Researcher: A phenylalanine sits on a strand beside a helix in our target, a DUF3303 domain-containing protein from an unclassified Streptomyces. The starting binder is an 89-residue miniprotein.

Target: MRTLMTVQIDSAAGSRAVESGAMQQTLEHLVQQIEPEAAFFSPVDGLRTAFFLFDLKDPSDLPRLVEPAFRDFNARVHLTPAMNLDDLRAGMQKLGKA

Starting binder: SAELAEKRAILREMREMVAGFARRKRRRIRELRAKRRSPAEEAELRRAIRELRRNQIILAIRLWPGPEQQPLESLRGARARMRRWLGLD

Modeller: The binder's second helix lies across that residue, Phe41, and the target helix carrying Leu27, Glu28 and Val31. All structures and outcomes here are computed predictions, and real binding may differ.

Researcher: Arg53Glu/Pro71Lys in the binder would impair recognition of the target. True?

Modeller: True, predicted recognition is severely impaired. Binder Arg53 rests against target Glu37, and loop residue Pro71 against target Glu19, Ser20 and Gly21. The edited binder has no reliable placement. Repulsion from Glu37 could contribute, but neither edit is isolated.

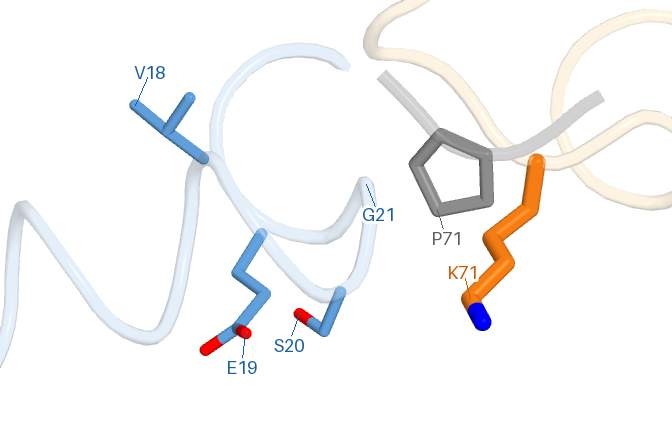
Pro71Lys near target Glu19, Ser20 and Gly21, with the old side chain gray, the new orange and target residues blue. These views use one predicted model apiece and draw its polar contacts as dashes; some don't hold up in repeat predictions, and the text doesn't count them.

Researcher: Could you help me understand how Gln69Arg affects recognition?

Modeller: Predicted recognition suffers. The loop's glutamine lies against target Val18, which arginine only grazes. Binder Pro65 and Pro71 also lose contacts, suggesting that this loop, in its present setting, accommodates arginine poorly.

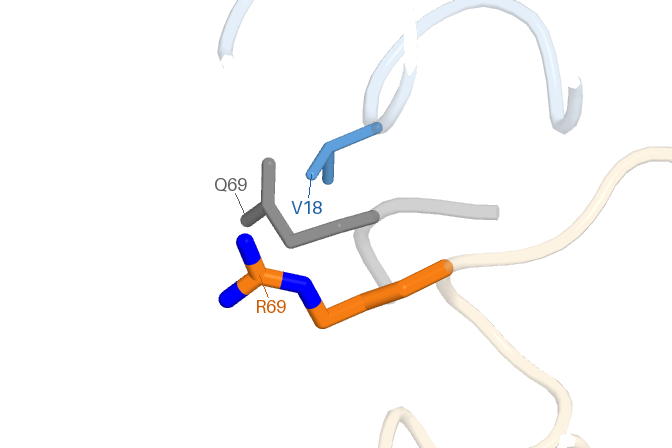
Gln69Arg beside target Val18.

Researcher: Does Ile57Phe/Ala60Ser undermine what the incumbent, our best design so far, does well?

Modeller: Yes, badly, in the prediction. Binder Ile57 fits against target Val31, Pro36 and Ala39, while Ala60 skims target Phe41. Afterwards no dependable complex emerges. The ring may be too bulky, though serine's polarity could also matter.

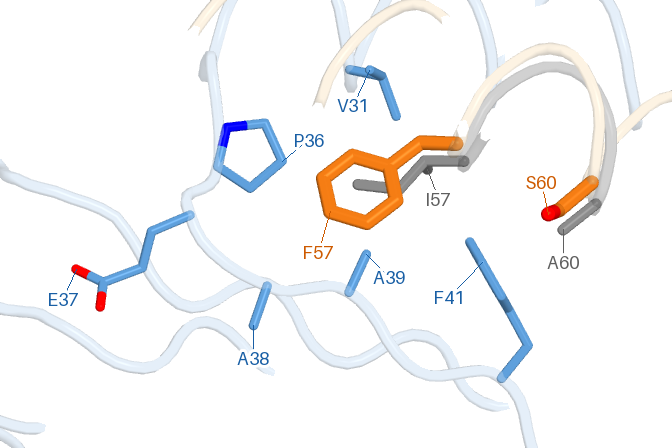
Ile57Phe/Ala60Ser near target Val31, Pro36, Ala39 and Phe41.

Researcher: Would Arg81Tyr be expected to raise or lower binding?

Modeller: Lower it, the prediction suggests. On the binder's third helix, a salt bridge to target Glu28 gives way to a hydrogen bond and packing with target Gln32. The charge pair seems more valuable.

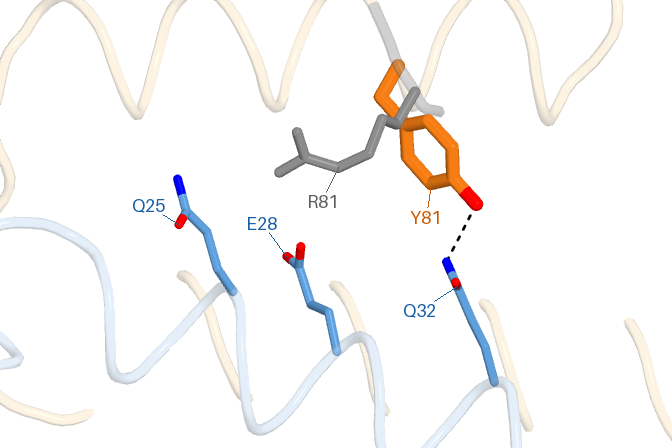
Arg81Tyr near target Glu28 and Gln32.

Researcher: Does Ile58Asp/Trp64Phe impair binding?

Modeller: Yes, modelled binding is greatly impaired. Binder Ile58 meets target Glu28, Val31 and Gln32, and Trp64 covers target Phe41, Arg48 and Thr49. The new arrangement is uncertain. An acid beside Glu28 and a smaller ring are both plausible liabilities.

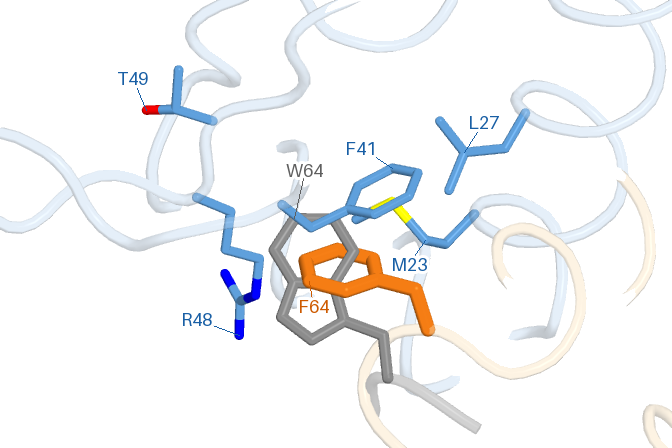
Trp64Phe near target Phe41, Arg48 and Thr49.

Researcher: Say we introduce Arg50Tyr/Ile57Tyr/Arg62Lys. Gain, loss or no real change?

Modeller: A large predicted loss. The binder's arginines pair with target Glu35 and Glu28, respectively, and the edited design cannot be placed with confidence. Crowding by another ring at position 57 is possible, but so is disrupted charge pairing.

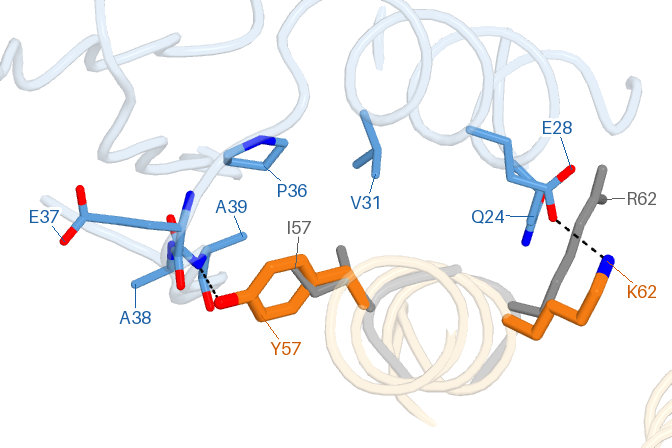
Ile57Tyr/Arg62Lys near target Glu28, Val31 and Pro36.

Researcher: Ala48Leu/Trp85Arg would impair recognition. True?

Modeller: Not true; predicted recognition improves, and this design becomes the incumbent. Binder Trp85 leans on target Glu28 and Gln32, whereas arginine forms a salt bridge with Glu28. Binder Arg53 also gains a hydrogen bond to the backbone of target Glu37. Binder position 48 makes no lasting contact either way, but leucine could help indirectly.

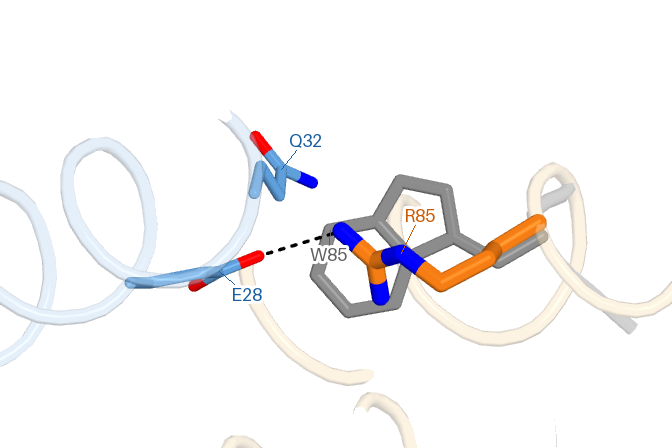
Trp85Arg near target Glu28 and Gln32.

Researcher: I wonder what Pro65Leu does to recognition.

Modeller: Predicted recognition improves greatly, so the edit is carried forward. At the end of the binder's second helix, proline touches target Val18; leucine also reaches target Met23 and Gln24. Binder Ala60 and Trp64 gain strand contacts, although some contacts earlier in the helix disappear. A larger hydrophobic side chain and a less constrained backbone may seat the helix better.

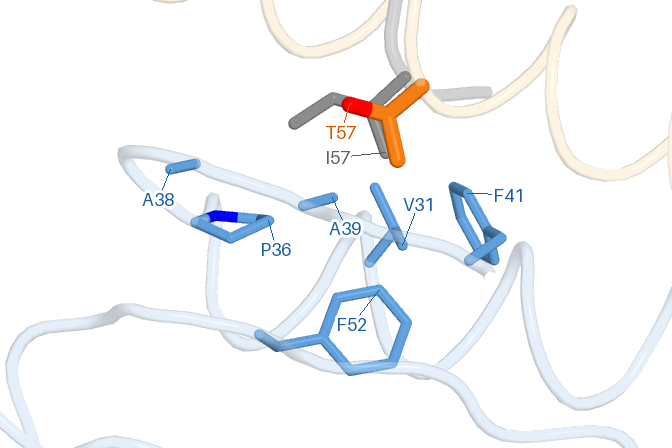
Pro65Leu near target Val18, Met23 and Gln24.

Researcher: Before carrying that edit forward, consider Ile57Thr/Arg81Lys on the Ala48Leu/Trp85Arg design. Does it undermine what that design does well?

Modeller: Yes, predicted binding falls, so these edits are dropped. Threonine keeps target Val31 but loses Pro36 and Ala39, and lysine gives up the salt bridge to target Glu28. Both replacements may simply be too short.

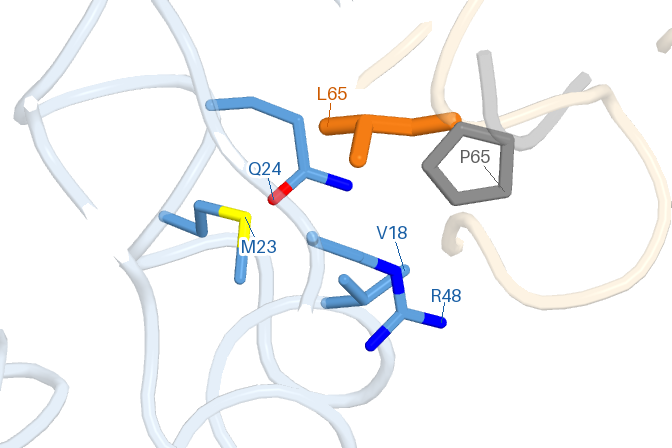
Pro65Leu with target Val18, Met23, Gln24 and Arg48.

Researcher: Relative to the incumbent carrying Leu65, would Arg27Ala/Arg62Tyr/Gln69Arg raise or lower binding?

Modeller: Raise it, by prediction, and all three edits stay. Binder Tyr62 keeps contact with target Gln24 and replaces the salt bridge to target Glu28 with a hydrogen bond. Binder position 69 trades a hydrogen bond to target Arg48 for one to target Ser15 and a salt bridge to target Glu19, despite Arg48's nearby positive charge. Binder position 27 remains off the interface. Gln69Arg hurts in the starting design, so its surroundings probably matter, but no single edit can take the credit.

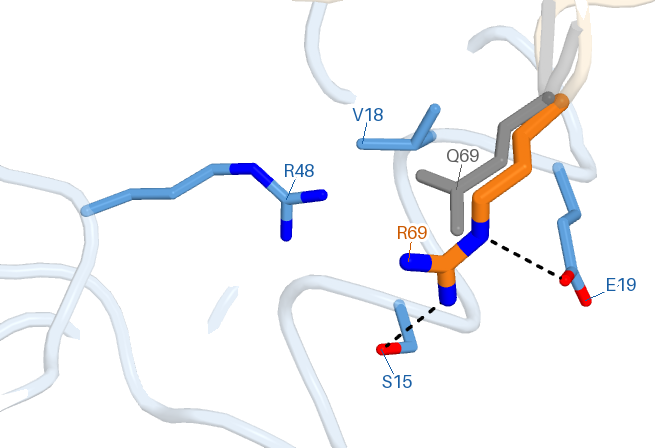
Gln69Arg near target Ser15, Glu19 and Arg48.

Researcher: Does Ile58Val/Tyr62Arg/Arg69Glu impair binding?

Modeller: Yes, computed binding is impaired. The smaller valine loses target Val31. Binder Arg62 regains its bridge to target Glu28 while binder Arg85 loses its own. Glutamate pairs with target Arg48 but abandons Ser15 and Glu19. The new charge pairs apparently do not cover the losses.

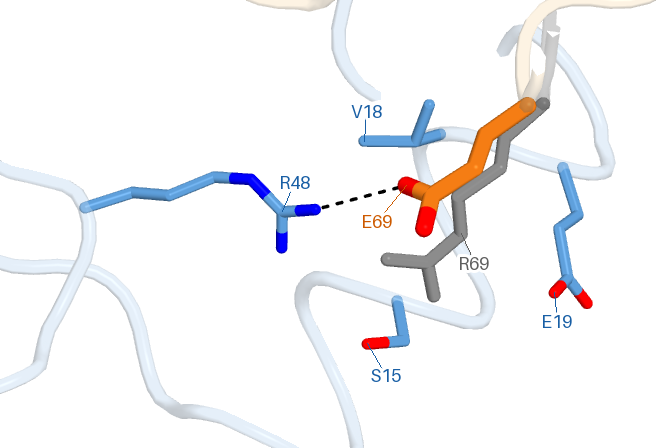
Arg69Glu near target Ser15, Glu19 and Arg48.

Researcher: Suppose we make Ile61Phe/Arg69Lys. Gain, loss or no real change?

Modeller: A predicted loss. Phenylalanine keeps target Leu27 and Phe41 and adds Met23 and Gln24, but neighbouring binder residues lose some strand contacts. Lysine only brushes target Val18 and Glu19, without arginine's polar bonds. Either crowding or lost reach could be responsible.

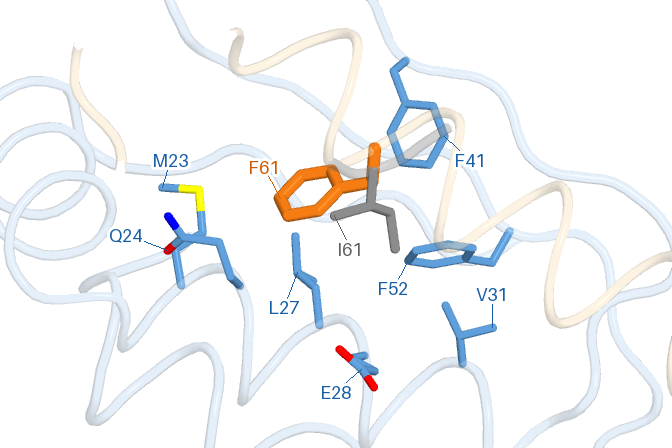
Ile61Phe near target Met23, Gln24, Leu27 and Phe41.

Researcher: Arg85Ala would impair recognition. True?

Modeller: Not true; predicted recognition stays about level, and the incumbent stands. A salt bridge to target Glu28 disappears, perhaps cheaply because binder Arg81 and Tyr62 already engage that acid.

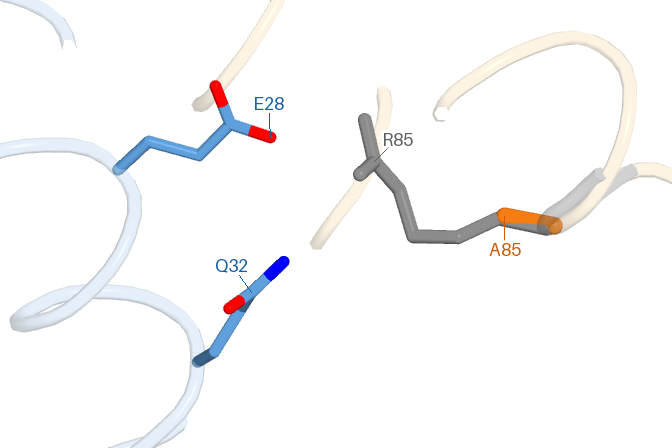
Arg85Ala near target Glu28 and Gln32.

Researcher: Help me understand the effect of Ile61Lys on recognition.

Modeller: Predicted recognition suffers severely. Isoleucine nestles against target Leu27 and Phe41; with lysine there is no trustworthy bound arrangement. Burying a charge against that hydrophobic patch is probably too costly.

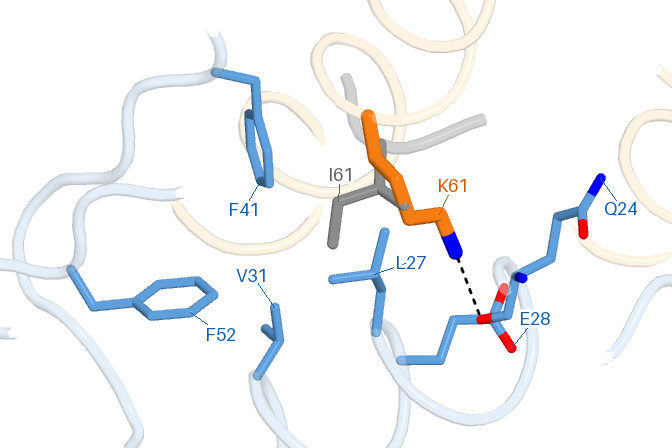
Ile61Lys near target Leu27 and Phe41.

Researcher: Does Trp64Met/Arg85Ser undermine the incumbent?

Modeller: Yes, it is expected to. Tryptophan spans target Phe41, Arg48, Thr49 and Ala50, whereas methionine retains only Phe41. Serine loses the bridge to target Glu28, but since alanine is tolerated there, the missing broad ring is the likelier cause.

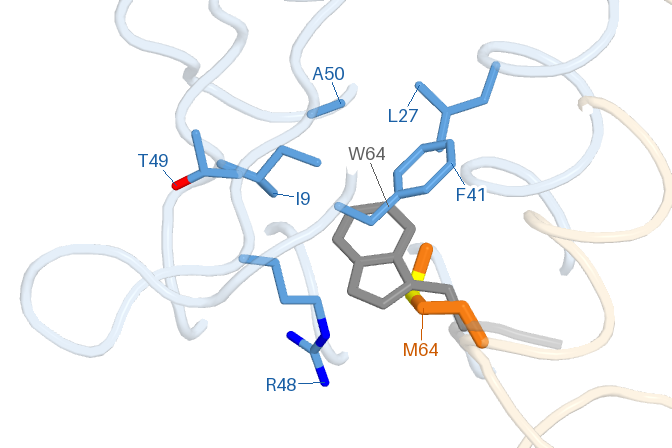
Trp64Met near target Phe41, Arg48, Thr49 and Ala50.

Researcher: Would Arg53Pro/Arg54Tyr/Ser74Asp raise or lower binding?

Modeller: Lower it, as modelled. Proline loses the backbone hydrogen bond to target Glu37 and may distort the binder's helix. Tyrosine exchanges a salt bridge with target Glu35 for contact with Val31 and Gln32. Binder position 74 hardly reaches the target either way.

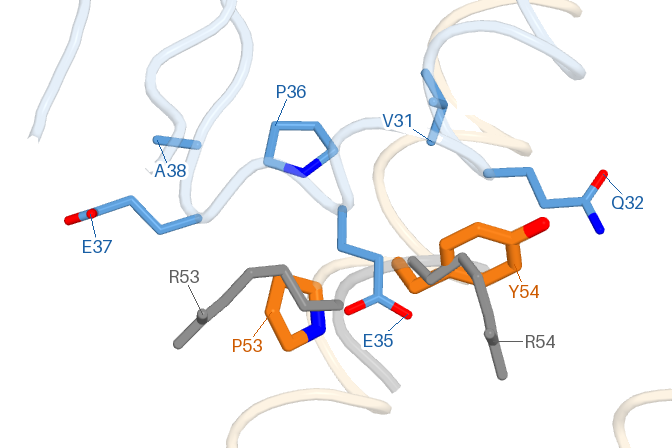
Arg53Pro/Arg54Tyr near target Val31, Gln32, Glu35 and Glu37.

Researcher: Does Ile58Asp/Trp64Met impair binding?

Modeller: Yes, predicted binding drops sharply. Aspartate all but loses isoleucine's contacts with target Glu28 and Val31, and methionine again holds only target Phe41. The drop exceeds that for Trp64Met/Arg85Ser, suggesting that an acid beside Glu28 adds its own penalty.

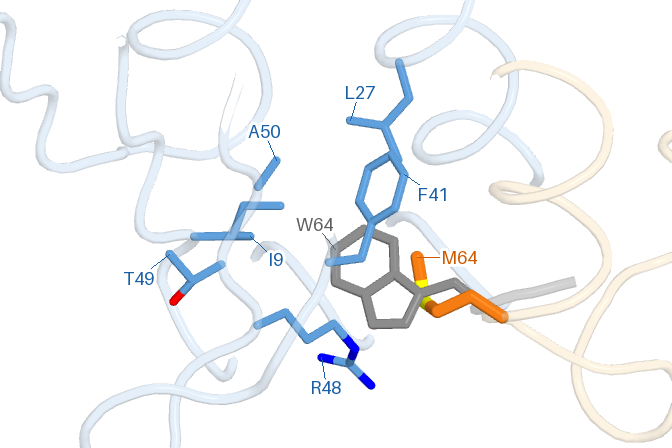
Trp64Met beside target Leu27, Phe41 and Arg48.

Researcher: Say we introduce Arg50Met/Arg54Lys. Gain, loss or no real change?

Modeller: No real change is predicted, so the incumbent stays. Methionine lies against target Glu35 as arginine does, and lysine preserves the salt bridge to it, which plausibly explains the tolerance.

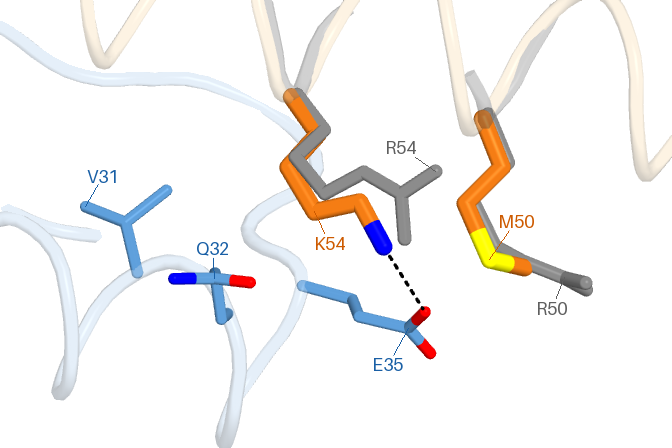
Arg50Met/Arg54Lys near target Gln32 and Glu35.

Researcher: Which design comes out best overall?

Modeller: The one carrying Arg27Ala/Ala48Leu/Arg62Tyr/Pro65Leu/Gln69Arg/Trp85Arg. It is predicted to bind far better than the start, with a confidently modelled interface.

Final binder: SAELAEKRAILREMREMVAGFARRKRARIRELRAKRRSPAEEAELRRLIRELRRNQIILAIYLWLGPERQPLESLRGARARMRRRLGLD

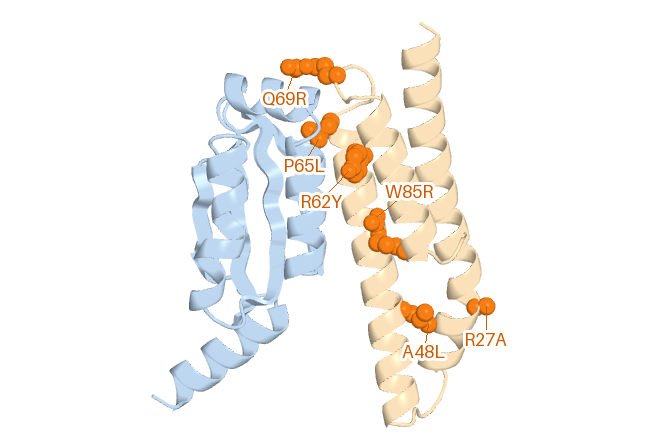
The final complex, with the target pale blue, the binder pale orange and side chains that differ from the start as orange spheres.

Researcher: What does this target want from a binder?

Modeller: The predictions favor a hydrophobic face on the binder's second helix: isoleucines at 57, 58 and 61 over target Leu27, Val31 and Phe41, a broad tryptophan at 64 across the strands, and leucine at 65, the clearest single gain, against target Met23 and Gln24.

Around that face, they favor partners for the target's acids: binder Arg81 and Tyr62 for Glu28, arginine or lysine at 54 for Glu35, and binder Arg53 for Glu37. Binder Arg69 can serve target Glu19, but apparently needs suitable neighbours. Several of these preferences rest on combined edits. Binder positions 50 and 85 look more forgiving.

The predictions argue against charge at binder position 61 and, less directly, against an acid at 58, rings at 57, smaller side chains at 64 and proline within the binding helix.